Antibody mutations at a charged loop surface of DsrE

A surface of mixed charges and exposed backbone is hard to bind, because its polar groups already have partners in water and a binder must replace the ones it displaces. This was the problem posed by a site on the sulfur reduction protein DsrE from Flavobacteriaceae, where acidic residues and lysines lay among loops, strands and a few hydrophobic side chains. Every structure described here was a computer model, and every binding outcome was a prediction drawn from such models.

The target sequence was: MKTPIHYITILGLVLLSTITLHAQHVNPEKHNYFILSKNIQQLKPITITAHALAEEDPKNHGELHVVFCGKTVRDIPGSAFFNQLLEDSKSAPIKIFVCGLSLKKFNVTPDNLPENIKVIDNGILYALQMKKQGFITLTI

The starting antibody Fv was: VH: QVQLVESGAEVKKPGSSVKVSCKASGGIFSNLSISWVRQAPGRGLEWMGRFSPLRDTANYAQNFPGRVTITADKSTSTVYMELRSLTSDDTAVYYCARHDDDRGLDVWGQGTMVTVSS VL: AIRMTQSPSTLSASVGDRVTITCRASQTIDNDLAWYQQKPGKAPKLLIYDASKLQSGVPSRFSGSGSGTEFTLTISSLQPDDFATYYCQQDYGNRPITFGQGTRLEIK

Co-folded model of the target and the binder:
């Protein structure tokens, strides 16, 4: 009789441990997306895609992150066209990032960026970290 | 696992400077961005600046104009914060923290008490 | 600079209570809001990032919500370990980081 009780207690601890680890993860039913792009003009089709994904899965749609890397970052400062794309993107759950290594390489200071663009140090590393968290990833 | 260890407490006179160190261990050396945050006794948290070793650049809060310099020595995995022209209003605990692009300030040093008194 | 205002400044509660702390931003910060816990003599500890995501190792009784300019931190059932000071912090876009002034949660 005592042996079955000990097994149940040990099994309960193992189950609690696995439940705790599982509960610490972000909701796995949310669909989060990450796009790496070398062309800031693609923000328009990315915004259209974000709306389509939200309409397709209104219960489980999550976030869409886009990182712009490469020499396209030179085209951001003072661009009325890109500022309009940014404004249009506010209707969708999009986070917009630029790669800090690209800003450094192409001599773009963060002060010259639109205020709502986040700077991350390494866009490639960020993409891989998001993939490890279960983001659906695409490079375009 | 990343750990941050700061230099010891300091007592300074008004008009002098202080340089606090923050030694990082357990992480990827060139990918560690470090922010400095201070807290006066009984007061809230105040961000001072951020340094990116990868970009070799710093960004500073505007309420310390010309008074703060944040630098790094990659060979020792150490970030430094220097605060100049000290006044008694600079008496505070100075924290370094890892500035993770995804999660914010997720790893903190133990804090360095800097006391400015005549 | 983006101003962050917390309310209340001090909150008294008992073990087992449900408490809510509010943080308001002077402009939209989307969901770029973190919550920290600080105990006397200790460094702050990250609780919540991106307004609602729980940091690893933080008990599930902590939750965050909100977007834009209004955010809340909720503790569903207070434990003795939860009596501390709580700070919100914004990291919106490429603007300088700012903290709320803090909310001290005291035992009743």
């Amino acid at each position: 009789m005592k042996t079955p009780i000990h097994y149940i207690t040990i099994l309960g601890l193992v189950l609690l441990s696995t439940i705790t680890l599982h509960a610490q993860h972000v909701n796995p039913e949310k669909h989060n997306y990450f796009i790496l792009s070398k062309n800031i003009q693609q923000l328009k089709p990315i915004t259209i895609t974000a709306h389509a994904l939200a309409e397709e899965d209104p219960k489980n749609h999550g976030e869409l992150h886009v990182v712009f890397c490469g020499k396209t970052v030179r085209d951001i400062p003072g661009s009325a066209f890109f500022n309009q794309l940014l404004e249009d993107s506010k209707s969708a759950p999009i986070k917009i990032f630029v790669c800090g290594l690209s800003l450094k390489k192409f001599n773009v200071t963060p002060d010259n960026l639109p205020e709502n663009i986040k700077v991350i140090d390494n866009g490639i590393l960020y993409a891989l970290q998001m993939k490890k968290q279960g983001f659906i990833t695409l490079t375009i | 696992q990343v750990q941050l260890v700061e230099s010891g407490a300091e007592v300074k006179k008004p008009g002098s400077s202080v340089k606090v160190s923050c030694k990082a261990s357990g992480g990827i050396f060139s990918n560690l961005s470090i922010s400095w945050v201070r807290q006066a006794p009984g007061r809230g948290l105040e961000w001072m600046g951020r340094f990116s070793p990868l970009r070799d650049t710093a960004n500073y809060a505007q309420n310390f104009p010309g008074r703060v310099t944040i630098t790094a020595d990659k060979s020792t995995s150490t970030v430094y914060m220097e605060l100049r022209s000290l006044t008694s209003d600079d008496t505070a605990v100075y924290y370094c923290a890892r500035h993770d692009d995804d999660r914010g300030l997720d790893v903190w040093g133990q804090g360095t008490m800097v006391t400015v008194s005549s | 600079a983006i101003r962050m205002t917390q309310s209340p400044s001090t909150l008294s509660a008992s073990v087992g209570d449900r408490v809510t702390i509010t943080c308001r931003a002077s402009q939209t910060i989307d969901n770029d809001l973190a919550w920290y816990q600080q105990k006397p003599g200790k460094a702050p500890k990250l609780l919540i990032y991106d307004a609602s995501k729980l940091q690893s190792g933080v008990p599930s009784r902590f939750s965050g919500s909100g977007s834009g300019t209004e955010f809340t931190l909720t503790i569903s059932s207070l434990q003795p370990d939860d009596f501390a000071t709580y700070y919100c912090q914004q990291d919106y876009g490429n603007r300088p980081i700012t903290f709320g002034q803090g909310t001290r949660l005291e035992i009743k």

Binder residues carry the prefix HC for the heavy chain or LC for the light chain, and residues without a prefix belong to the target. Numbering runs sequentially along each chain and follows no antibody scheme.

In the starting model, HC S33, HC R50, HC S52 and HC R55 surrounded the target's D121 with hydrogen bonds and salt bridges. CDR-L3 ran along the target from P114 to K118, while the other light-chain loops met K95, K118 and E63. Each variant was made from the best design so far, called the incumbent, and compared with it.

The first variant, LC G93V, was expected to be a far weaker binder. The glycine sat in CDR-L3 and only grazed the stretch from E115 to K118, and with valine the model found no reliable placement for the antibody. Glycine can matter without making many contacts, since it allows close approach and unusual backbone angles. A branched side chain probably interfered with one or both.

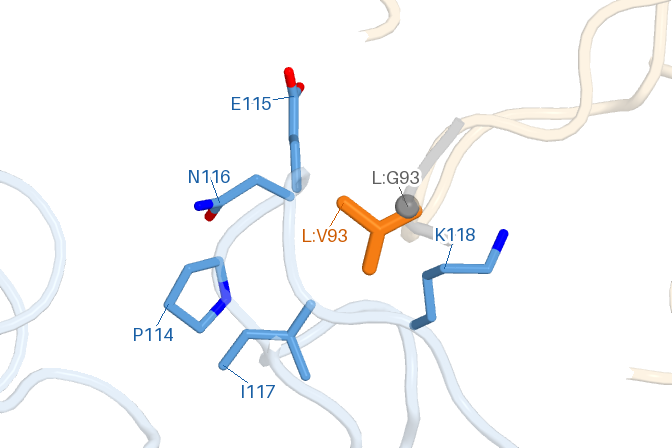
LC G93V is laid onto the earlier design's pose beside target residues P114 to K118, with the old side chain gray, the new one orange and the target's residues blue. In every panel, a dashed line is a polar contact in that particular model; the description keeps to bonds found in a majority of the models.

With HC P53V, predicted binding was improved, and this variant became the incumbent. Neither proline nor valine at this CDR-H2 position kept a steady contact with the target, so the contacts did not explain the gain. Releasing the constraint of the proline ring may have let the neighbouring residues settle better around D121.

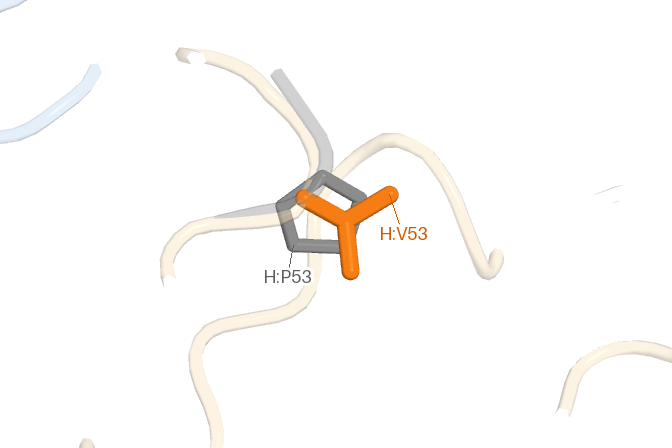
HC P53V is shown with no target residue near enough to be drawn.

HC L54Q, one position further along, gave much lower predicted affinity. Leucine had rested against L101 and D121. Glutamine traded that packing for a hydrogen bond to N122. Elsewhere, LC Q27 gained a hydrogen bond to E115 and LC D91 a salt bridge to K118, while LC D32 lost its packing against K118. The added polar contacts apparently could not pay for the loss of hydrophobic cover on L101.

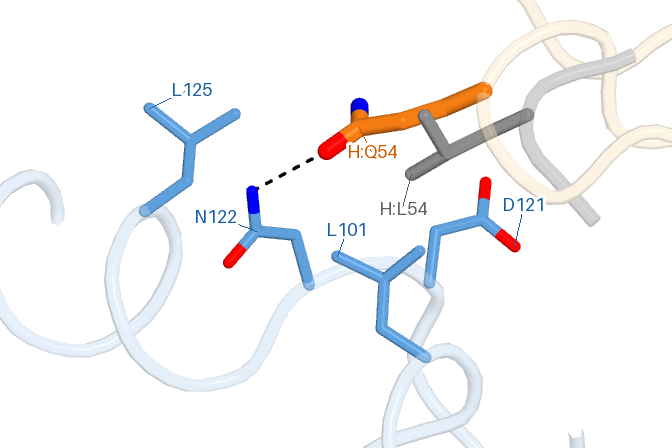
HC L54Q is shown with target residues L101, D121, N122 and L125.

The modelled interface deteriorated sharply with HC R55K. This CDR-H2 arginine had lain against G100, made a backbone hydrogen bond to K104 and formed a salt bridge with D121. Lysine kept the positive charge, yet no dependable complex emerged. This suggested a need for arginine's longer reach and flat guanidinium group, which can both pack and donate several hydrogen bonds.

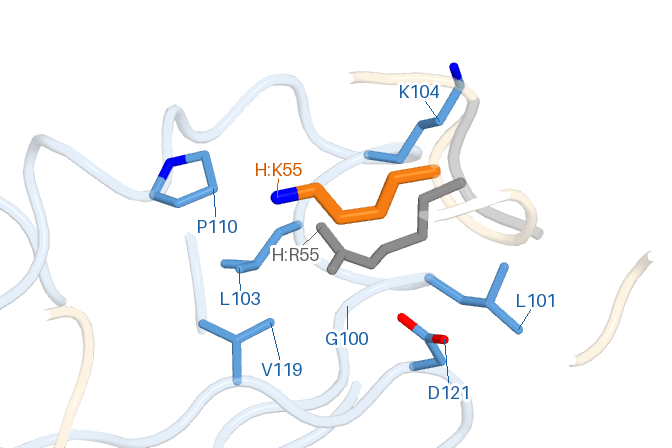
HC R55K is laid onto the earlier design's pose near target residues including G100, K104 and D121.

LC N94Y was expected to hurt binding badly. From CDR-L3, the asparagine had hydrogen-bonded to the backbone of P114 and I117, paired its own backbone with those of E115 and I117, and leaned on E115. The tyrosine variant could not be placed with confidence. A small amide suits exposed peptide groups, and a bulky ring probably could not reproduce that close fit.

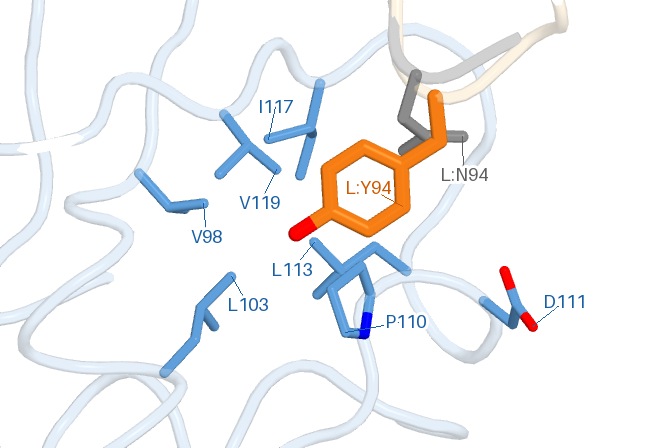
LC N94Y is laid onto the earlier design's pose near target residues including P110, D111, I117 and V119.

HC D101S, in CDR-H3, greatly reduced predicted binding. The aspartate had sat close to the like charge of D121, but it had also packed against I120 and hydrogen-bonded to the D121 backbone. Serine only brushed K118 and I120. The salt bridge from HC R50 to D121 disappeared too, as did the packing of LC D32 on K118. Any relief from charge repulsion seemed small beside these losses.

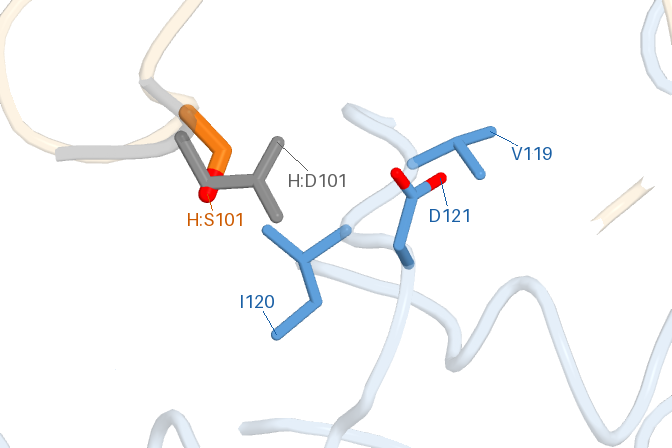
HC D101S is shown with target residues V119, I120 and D121.

After LC D91E, predicted binding was essentially unchanged, and the incumbent stayed. Both acids made a backbone hydrogen bond from CDR-L3 to K118, a kind of contact that need not depend on side-chain length. LC D32 again lost its packing against K118, which suggested that this loss alone had not caused the earlier large declines.

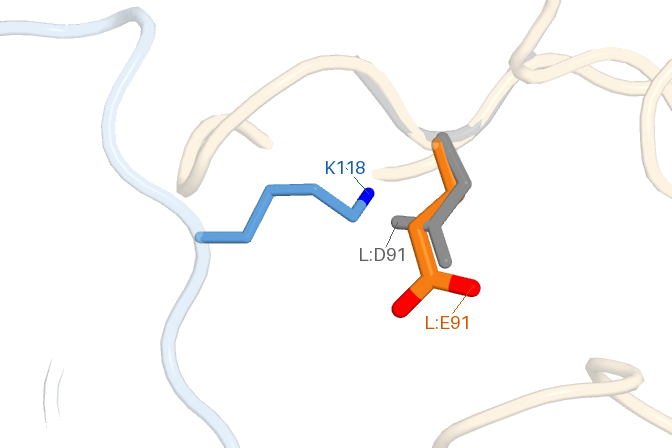
LC D91E is shown with target residue K118.

For HC R55S, predicted affinity was far lower. No trustworthy binding geometry remained to compare with the arginine's contacts at G100, K104 and D121. Serine is short and neutral, so it presumably could neither cover G100 nor replace the salt bridge.

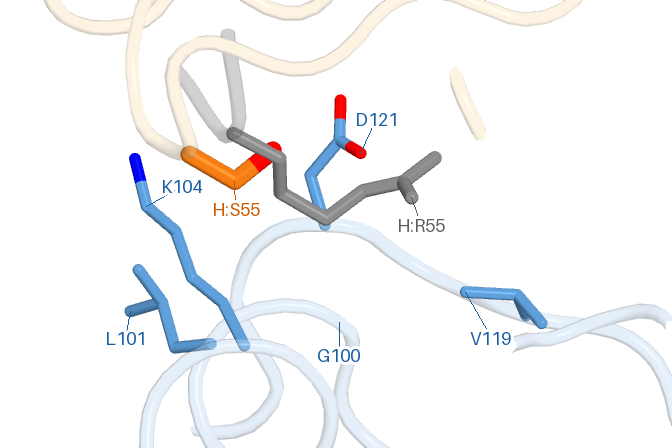
HC R55S is shown with target residues including G100, K104 and D121.

LC G93V was then tried again, now alongside HC P53V, and predicted binding was once more severely reduced. Where glycine had lightly touched E115 to K118, valine left the model without a settled arrangement. The heavy-chain change had evidently done nothing to make CDR-L3 more tolerant.

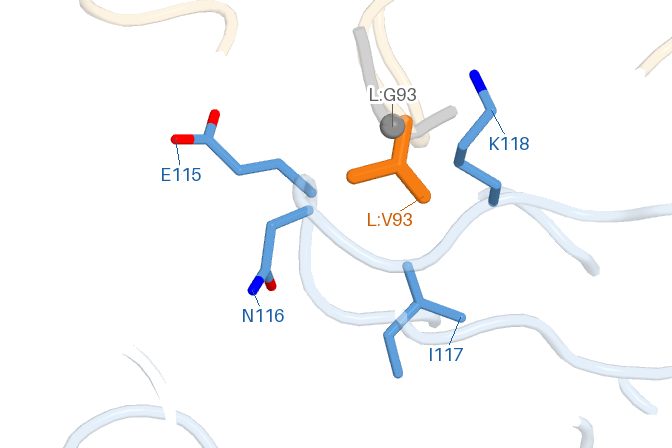
LC G93V is laid onto the earlier design's pose beside target residues E115 to K118.

HC R55H was expected to yield a much weaker binder. As with lysine and serine, the arginine's contacts gave way to an uncertain pose. Histidine is flat and can donate hydrogen bonds, but it is shorter and mostly uncharged at neutral pH. Together, the three replacements implied that this position needed charge, reach and shape at once.

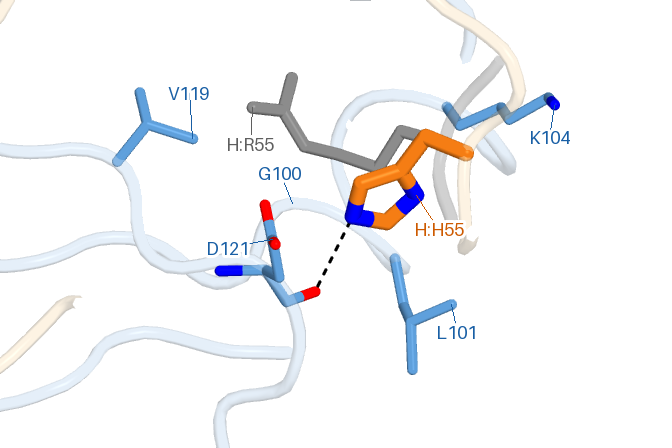
HC R55H is shown with target residues including G100, K104 and D121.

Predicted affinity fell steeply with LC N94I, and the model offered no convincing complex. Isoleucine is fairly close to asparagine in size, but its side chain cannot hydrogen-bond to the backbone of P114 or I117. Its branching may also have disturbed the main-chain pairing with the target loop.

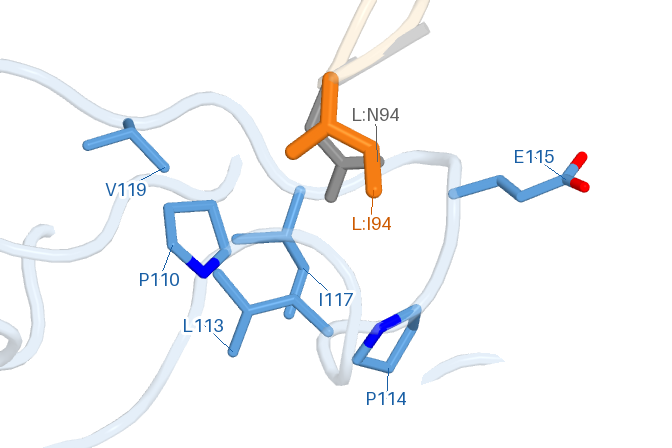
LC N94I is shown with target residues including P114, E115 and I117.

The modelled interface improved with HC D102L, which joined HC P53V in the incumbent. At this CDR-H3 position, aspartate had packed against M130 and hydrogen-bonded to Q133, both in helical parts of the target. Leucine simply packed against Q133, perhaps sparing the cost of stripping water from a charge with no positive partner. The light chain shifted as well: K118 exchanged its salt bridge and packing with LC D32 for a salt bridge with LC D91, and LC D50 no longer lay near the like-charged E63. The gain could have come from the local change, these distant ones, or both.

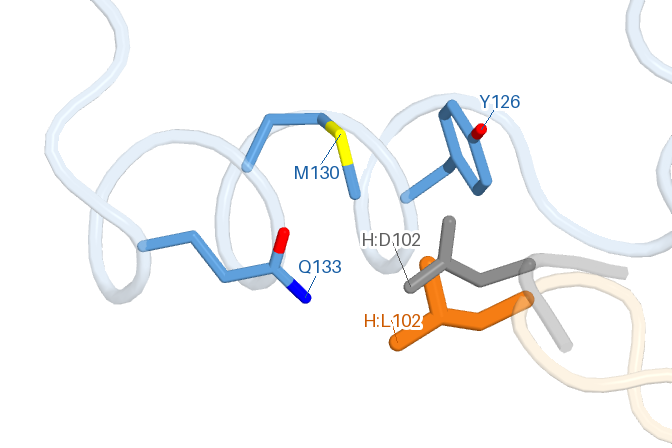
HC D102L is shown with target residues Y126, M130 and Q133.

LC R95D lowered predicted affinity. In the incumbent, this CDR-L3 arginine hydrogen-bonded to the L113 backbone and lay against E115. Aspartate kept the packing but lost the hydrogen bond and put a negative charge beside E115. Its neighbour LC N94 also lost its hydrogen bonds to the backbone of P114 and I117, gaining one to that of P110, while HC L102 picked up contact with M130. Repulsion and the disturbed neighbour were the likely costs.

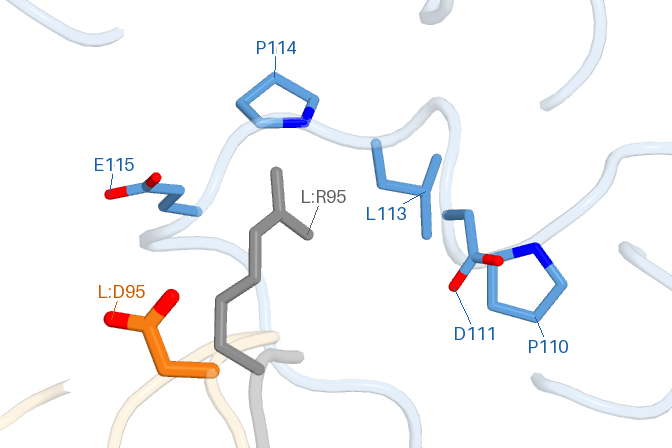
LC R95D is shown with target residues including P110, L113, P114 and E115.

LC N94Y, repeated with HC D102L present, was expected to be a weaker binder than the incumbent, though the drop was smaller than before. This time the ring packed against P110, D111 and V119, but of asparagine's hydrogen bonds only the main-chain pairing with I117 survived. LC D32 regained its salt bridge to K118, and HC L102 touched M130. These additions seemed a poor substitute for a precise hold on the target backbone.

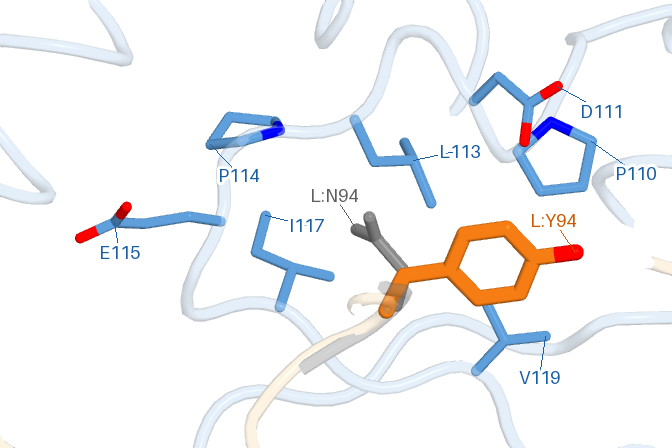
LC N94Y is shown with target residues including P110, D111, I117 and V119.

With LC G93I, the modelled interface deteriorated greatly. Isoleucine packed against E115 and I117, which glycine had only skimmed. However, LC Y92 came away from N116, and LC N94 lost both its packing and its main-chain hydrogen bond with E115. The side chain appeared to wedge the two loops apart, a reading that also fitted both valine variants.

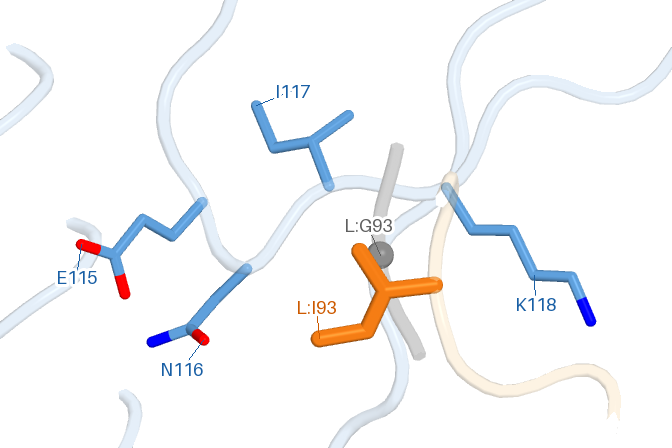
LC G93I is shown with target residues E115 to K118.

HC L54V left predicted affinity about the same and was not carried forward. Valine packed against L101 and D121, as leucine had. Set beside the glutamine result, this suggested that hydrophobic character mattered more here than exact length.

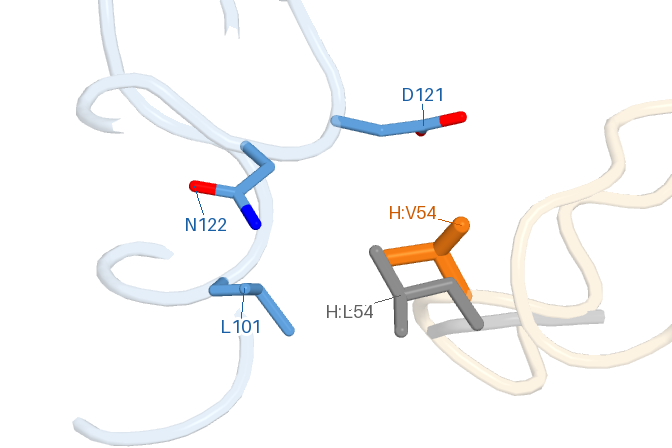
HC L54V is shown with target residues L101, D121 and N122.

The best design overall was HC P53V + HC D102L. Its interface was modelled with confidence, and it was expected to be a far stronger binder than the starting antibody.

Its sequence was: VH: QVQLVESGAEVKKPGSSVKVSCKASGGIFSNLSISWVRQAPGRGLEWMGRFSVLRDTANYAQNFPGRVTITADKSTSTVYMELRSLTSDDTAVYYCARHDDLRGLDVWGQGTMVTVSS VL: AIRMTQSPSTLSASVGDRVTITCRASQTIDNDLAWYQQKPGKAPKLLIYDASKLQSGVPSRFSGSGSGTEFTLTISSLQPDDFATYYCQQDYGNRPITFGQGTRLEIK

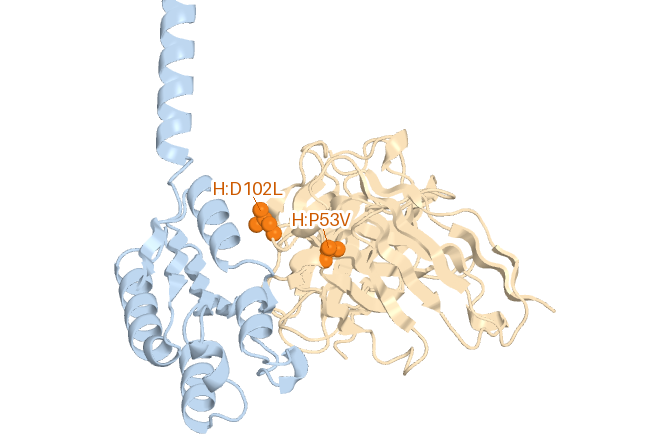
The whole final complex is shown with the target pale blue, the binder pale orange and the side chains that differ from the start as orange spheres.

Overall, the predictions favored a binder that held this target in two places. Around D121, they favored arginine at HC 55, an aliphatic residue such as leucine or valine at HC 54, and aspartate over serine at HC 101 despite the nearby like charge. HC R50 and HC S52 also contacted D121 but were never varied. Along the stretch from L113 to K118, they favored glycine at LC 93, asparagine at LC 94 for its hydrogen bonds to the backbone, and arginine over aspartate at LC 95, while either acid served at LC 91. The predicted gains came beside these anchors, from valine at HC 53 and leucine at HC 102. The changes to avoid were bulk at LC 93, hydrophobic or aromatic replacements at LC 94, a negative charge next to E115, a polar side chain against L101, and the loss of HC R55, even to lysine.